Antibody recognition of a mixed polar and aromatic site on a TRAM domain

A surface that mixes charged and aromatic side chains poses two chemical problems: a binder must cover the rings closely, and it must replace the hydrogen bonds that polar groups lose when water is displaced. The TRAM domain-containing protein of an uncultured Enorma species presents such a surface, built from strands and loops, and the binder here is an antibody Fv. Every structure and outcome below is a model's prediction, with no laboratory measurement behind it.

Target sequence: MKLTIERMAYGPDAVARTPEGKTVFVRGGVAGDVVEAAIDSEEKSLIHAHVERVLEPSPDRVEPPCPFVGICGG

Starting design: VH: QVQLVQSGSEVKKPGASVKVSCKASGYDFKTNGTSWVRQAPGQGLEWMGWIIAFIDMSKYGNNLQGRVTVTTDTSTATAYMEVRSLTSDDTAVYYCARDNFITPPEGIDVWGQGTLVTVSS VL: DVVMTQSPLSLPVTLGQPASISCRSSQSLVSAGGNTYLNWFQQRPGQSPRRLIYKVSNRVSGVPDRFSGSGSGTTFTLKISRVEAEDVGIYYCMQNNHFPPTFGQGTKVEIK

A model of the two together, with the target as the first chain:
């Protein structure tokens, strides 16, 4: 399923919603990502899923900061 | 109709453990979260951790690392919070609260009555 | 952790007069979906907290209209247009955009 990750209020599991308004907890994404996620489990009101791939990375994703000519960490 | 009822106050000695219960009613306990928040006398609110039973997931704040465990029993709609290795700094009122994911308005919305835990020698 | 800073910490007020409480966050509380996850709670003496305001400015059902919230990004305000005796207590802002959720220090409102 395609999801936009909204916020990280609940730890490494991010919060997203389906187009129908159902809440999805998603492992493996960051707020602002558009992802393709696979469903791990589903109840009436809630889905738990994991990211299979990031379709559009968040503009707020922090790449390792390496603005200088020195050594960059990994 | 949404209600959280906590176990009674406790007096403990340093080094002991305490387990507080929180019985939920009037909502889908399995798919809503339960947050735990404490308040030392004369102090502010401190978030401790939360749990959601549906995915058996719990997370904790950094302030009590390794000493706090939260659990649920979905058959009785009851959440539990245990603090181990108590010190006098753990004297506080401990609250459970529903953390609503399902319908607006989301977040911590309904609180239990609080459980006073006093740790004294 | 996101630090929530309230001002003032103690607010003596006269009955019938307005009160204003400020809250500042160390990070933006705006989600990727454009929602701002800032809440206000009231704790009357000897009672559990109750939520007054969610998403900056929305009153919880049953909260009197003398309470209003405003702000954006990192700076927020709770106003009580005319303080009543029942408004005595401690007021907390709280963010639930970033893990872990965090509260401000509290503002004690009392009648002088």

Numbering is sequential along each chain. The prefixes H: and L: mark the antibody's heavy and light chains, and residues without a prefix belong to the target. Initially, CDR-H2 and CDR-H3 meet Tyr10 and Phe25, the heavy chain also reaches the stretch from Ser41 to His48, and the light chain lies along Glu6 to Gly11. Each mutant is made from, and compared with, the best design so far, called the working design.

The mutant combining H:K30R, L:S31R and L:A32D scores far below the starting design. Originally, H:Lys30 in CDR-H1 forms a salt bridge with Glu43, while L:Ser31 and the backbone of L:Ala32 in CDR-L1 hydrogen-bond to Glu6. The mutant cannot be placed reliably on the target. Crowding by arginine or repulsion between aspartate and Glu6 is plausible, but neither is isolated.

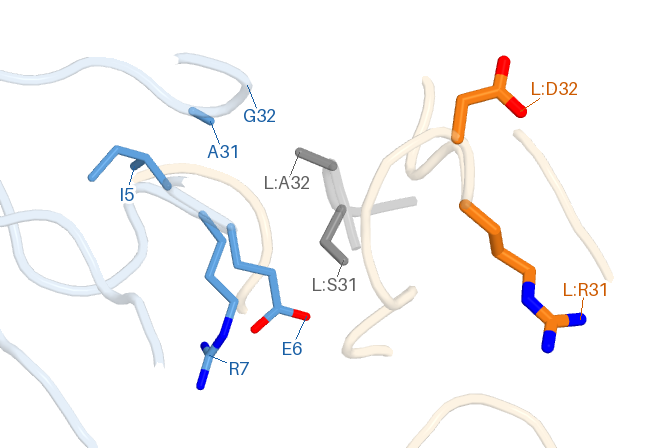
L:A32D and L:S31R near target Glu6 and Arg7, with the mutant overlaid on the earlier pose; old side chains are gray, new ones orange and target residues blue. The close-ups each come from a single predicted structure, whose polar contacts are dashed; the text goes by what most predictions agree on, which may be fewer bonds.

With H:G107T and L:A32S, computed binding goes down. Position H:107 in CDR-H3 makes no consistent contact in either form. L:Ser32 keeps the backbone bond to Glu6 and adds a hydrogen bond to the backbone of Gly32, but loses alanine's packing against Glu6. Elsewhere, H:Glu106 comes near the similarly charged Glu6, and L:Phe99 loses its backbone bond to Met8. These costs may outweigh the new bond.

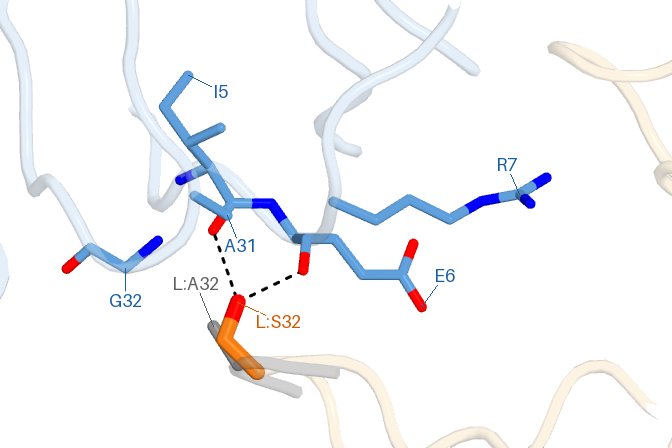
L:A32S beside target Glu6, Ala31 and Gly32.

H:F101Q is disfavored by the calculation. H:Phe101 in CDR-H3 rests against Tyr10 and Phe25 while its backbone bonds to Thr23. With glutamine, no dependable binding geometry emerges, suggesting that a polar amide is a poor partner for these rings.

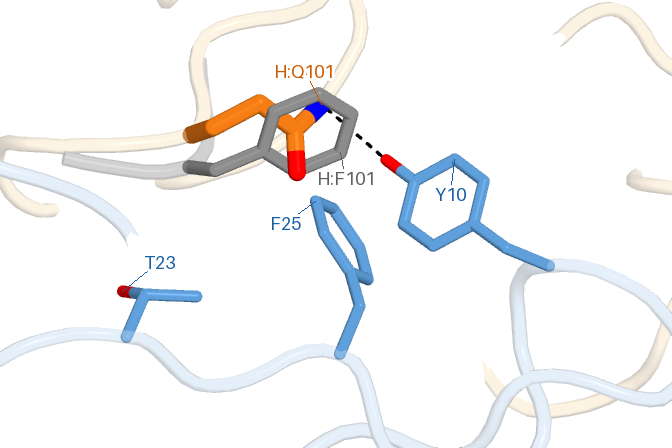
H:F101Q with target Tyr10, Thr23 and Phe25.

The pair H:T31S and H:F101L scores level with the working design and is not retained. Serine in CDR-H1 only grazes Glu43 and Leu46, whereas threonine packed against Glu43. Leucine preserves phenylalanine's contacts with Tyr10, Phe25 and Thr23, so position H:101 appears to need hydrophobic bulk more than aromaticity itself.

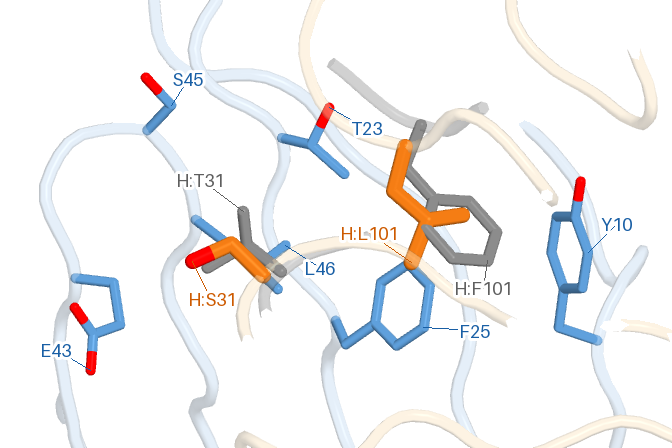
H:F101L and H:T31S with target Tyr10, Phe25, Glu43 and Leu46.

Combining H:F54L with L:F99Y is inferior by the score. H:Phe54 in CDR-H2 covers Ser41, Glu42, Glu43 and Leu46, while L:Phe99 in CDR-L3 lies along Ala9 to Gly11 and bonds to Met8 through its backbone. The mutant's placement is uncertain, so the effects of the smaller leucine and the added hydroxyl cannot be separated.

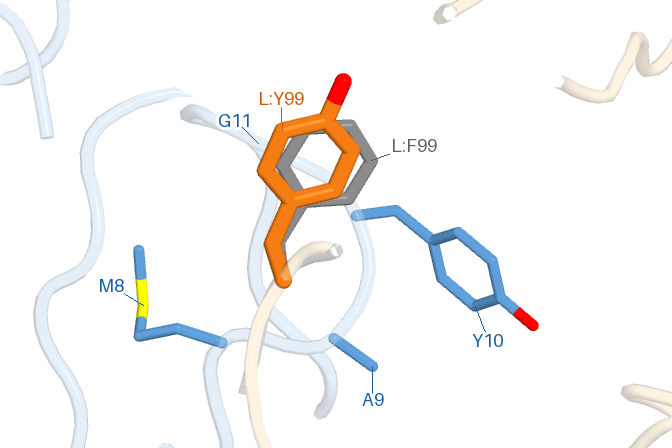
L:F99Y beside target Met8 to Gly11.

The modelled interface deteriorates with H:F54D, H:I55P and L:G33H, and no trustworthy pose is obtained. Aspartate replaces a ring with a negative charge near Glu42 and Glu43. Proline constrains CDR-H2 where isoleucine leaned on His48, and histidine adds bulk where glycine brushed Glu6. Any of these could contribute.

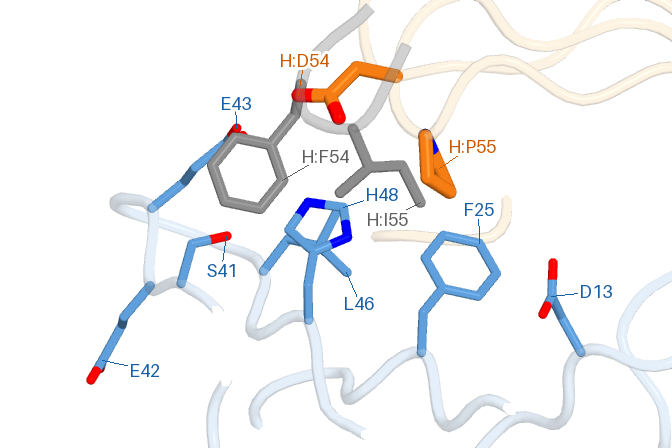
H:F54D and H:I55P with target Glu42, Glu43, Leu46 and His48.

Computed binding goes up with H:I52L, H:K59W and L:G33L, and this mutant becomes the working design. In CDR-H2, H:Leu52 keeps the contact with Phe25, and H:Trp59 spreads across Tyr10, Gly11 and Pro12, where lysine reached only Pro12. In CDR-L1, L:Leu33 packs against Thr4 and Glu6, which glycine could scarcely do. Broader nonpolar coverage probably helps, although the credit cannot be divided.

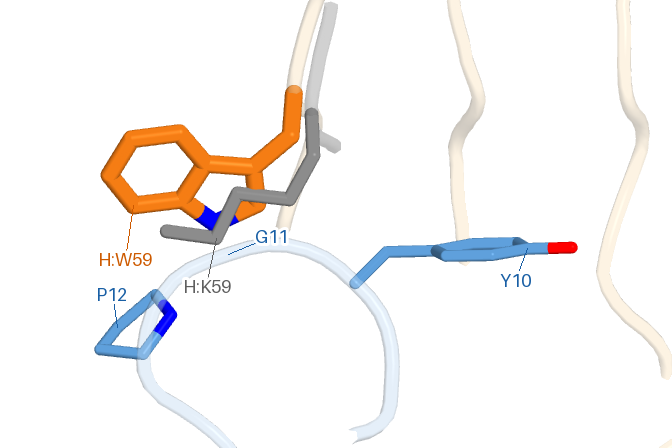
H:K59W against target Tyr10, Gly11 and Pro12.

H:I102V is favored by the calculation and is kept. Valine touches Ser45 from CDR-H3 just as isoleucine did. The gains lie elsewhere: H:Trp50 bonds to the Tyr10 backbone, H:Leu52 reaches Leu46, and H:Met57 reaches Phe25. The shorter side chain may allow neighboring CDR-H2 to settle closer.

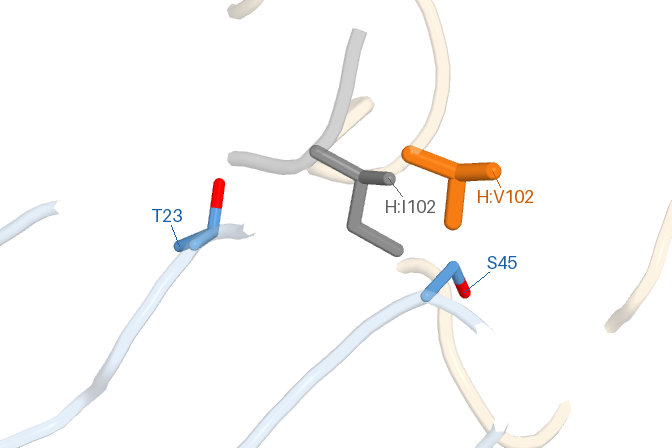
H:I102V near target Thr23 and Ser45.

H:E106D leaves computed binding essentially unchanged and is set aside. Glutamate at this CDR-H3 position forms a salt bridge with Arg17, whereas aspartate pairs with both Arg7 and Arg17. The extra bridge brings no evident benefit, perhaps because pairing charges also costs them hydration.

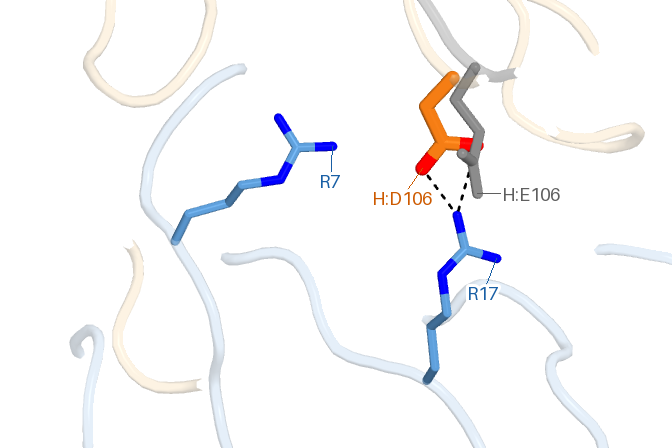
H:E106D with target Arg7 and Arg17.

The mutant H:M57T scores above the working design and replaces it. Methionine in CDR-H2 lay against Asp13 and Phe25, while threonine hydrogen-bonds to Asp13. H:Ile55 now packs against both residues, although H:Leu52 loses Leu46 and H:Trp59 loses Gly11. A short polar side chain seems to suit the carboxylate, with its neighbor supplying the nonpolar cover.

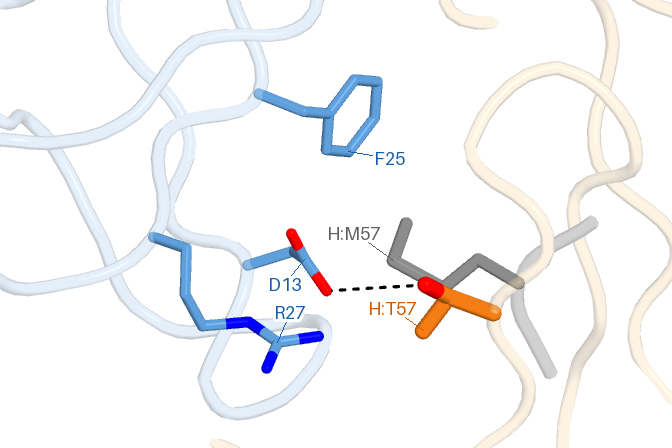
H:M57T near target Asp13, Phe25 and Arg27.

H:D99Y sends computed binding down. At this CDR-H3 position, both aspartate and tyrosine touch and hydrogen-bond to Tyr10. However, H:Trp50 loses its bond to the Tyr10 backbone and its packing with Phe25, and H:Ile55 leaves Asp13. The larger ring may disturb its neighbors more than a new bond from L:Tyr37 to Arg7 can offset.

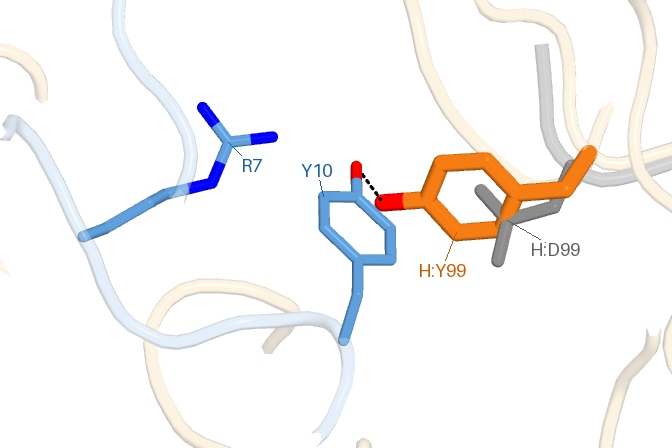
H:D99Y with target Arg7 and Tyr10.

Together, H:W50Y, H:F101L and L:P101D are strongly disfavored by the calculation. H:Tyr50 retains Tyr10 packing but loses tryptophan's backbone bond and its contact with Phe25. H:Leu101 keeps only the backbone bond to Thr23. In CDR-L3, L:Asp101 bonds to Tyr10, where proline merely skimmed Ala9. Since leucine was tolerated earlier alongside H:Trp50, the combined loss of aromatic packing is a likelier cause than that change alone.

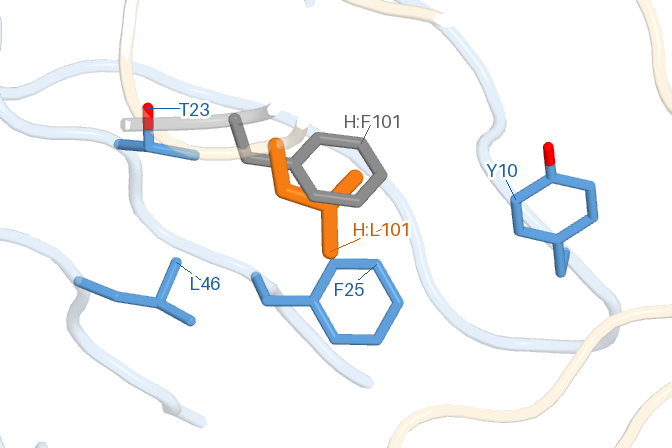
H:F101L with target Tyr10, Thr23, Phe25 and Leu46.

The modelled interface improves with L:A32V and L:F99P, and both changes are carried forward. L:Val32 keeps alanine's contacts with Glu6 and extends to the target's Ala31 and Gly32. L:Pro99, lacking an amide hydrogen, gives up the backbone bond to Met8 but packs against Met8 and Tyr10. Framework H:Trp47 and H:Trp59 also close on Tyr10. This enclosure may compensate for the lost bonds, which include those of H:Trp50 to Tyr10 and H:Thr57 to Asp13.

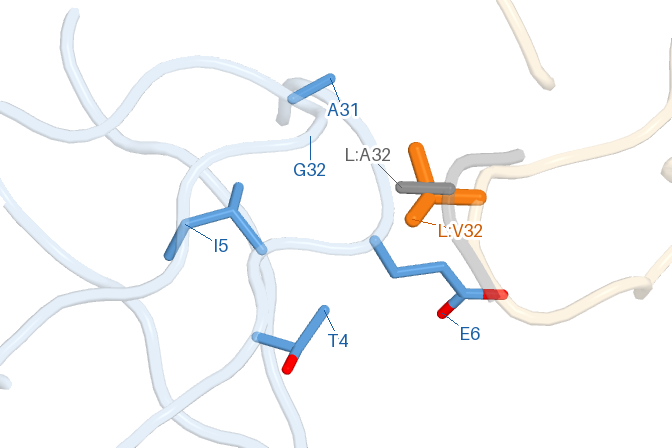
L:A32V beside target Glu6, Ala31 and Gly32.

The mutant carrying H:W50I, H:D99Y and L:Y37F is far inferior by the score. H:Ile50 touches Tyr10 but no longer Phe25. H:Tyr99 packs against and bonds to Tyr10, which aspartate now only grazes in the working design. In CDR-L1, L:Phe37 still packs against Glu6 and Arg7 but lacks the hydroxyl that bonded to Glu6. Weaker ring coverage and a lost partner for the carboxylate could both be responsible.

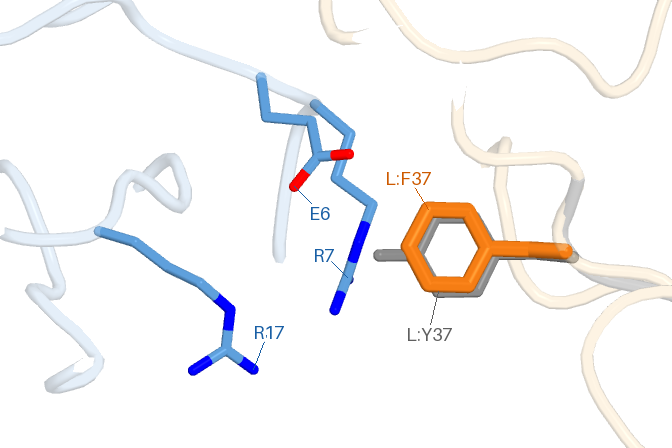
L:Y37F with target Glu6, Arg7 and Arg17.

With the reversion L:P99F, computed binding goes down sharply. Phenylalanine lies along Ala9 to Gly11 in place of proline's contacts with Met8 and Tyr10. H:Trp47 and H:Trp59 both lose Tyr10, and restored hydrogen bonds from H:Thr57 and H:Asp99 do not rescue the result. Proline therefore matters in this background, probably by leaving room for the tryptophans.

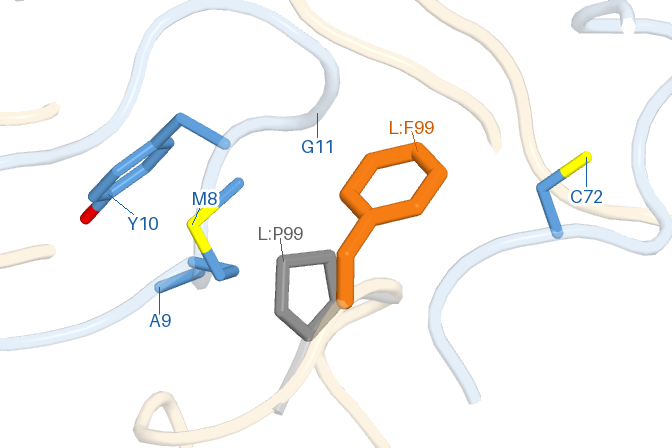
L:P99F near target Met8 to Gly11 and Cys72, with the earlier binder overlaid on the new pose.

H:F54L on its own scores below the working design. Phenylalanine here spans Ser41 to Glu43 and Leu46 to His48, whereas leucine reaches only Glu43 and Leu46. New contacts from H:Val102 to Thr23 and H:Glu106 to Arg17 do not make up the difference, which suggests that this surface needs a broad, flat side chain.

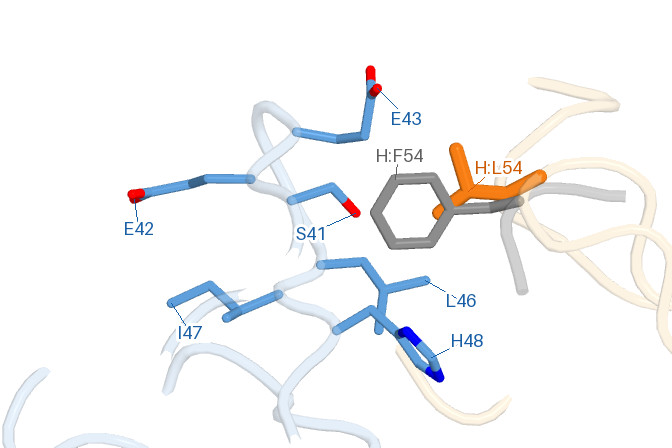
H:F54L against target Ser41 to Glu43 and Leu46 to His48.

The best design overall carries H:I52L, H:M57T, H:K59W, H:I102V, L:A32V, L:G33L and L:F99P. It scores far above the starting design, and its interface is predicted with confidence.

Final design: VH: QVQLVQSGSEVKKPGASVKVSCKASGYDFKTNGTSWVRQAPGQGLEWMGWILAFIDTSWYGNNLQGRVTVTTDTSTATAYMEVRSLTSDDTAVYYCARDNFVTPPEGIDVWGQGTLVTVSS VL: DVVMTQSPLSLPVTLGQPASISCRSSQSLVSVLGNTYLNWFQQRPGQSPRRLIYKVSNRVSGVPDRFSGSGSGTTFTLKISRVEAEDVGIYYCMQNNHPPPTFGQGTKVEIK

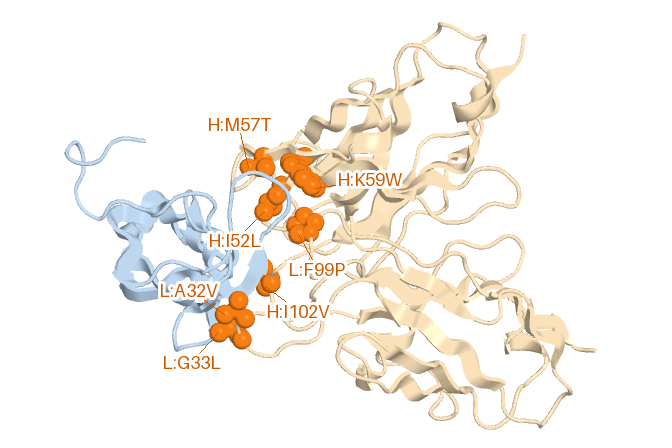
The final complex, with the target pale blue, the binder pale orange and side chains that differ from the start shown as orange spheres.

The predictions favor a binder that surrounds Tyr10 and Phe25 with nonpolar surface: tryptophans at H:47, H:50 and H:59, a bulky hydrophobic residue at H:101, and a compact proline at L:99. They also favor a broad ring at H:54, valine over isoleucine at H:102, and threonine over methionine at H:57, although the threonine's bond to Asp13 does not persist. In the best model, Glu6 receives hydrogen bonds from L:Ser31, L:Asn35 and L:Tyr37, with L:Val32 and L:Leu33 packed alongside, while H:Lys30 pairs with Glu43.

The calculations argue against glutamine at H:101, leucine at H:54, tyrosine at H:99 and a return to phenylalanine at L:99. Less certainly, because these changes come only in combination, they discourage shrinking H:Trp50, removing the hydroxyl of L:Tyr37, or placing new carboxylates beside the target's glutamates. An added hydrogen bond or salt bridge is not by itself enough to raise predicted binding, especially when packing around the two aromatic rings is lost.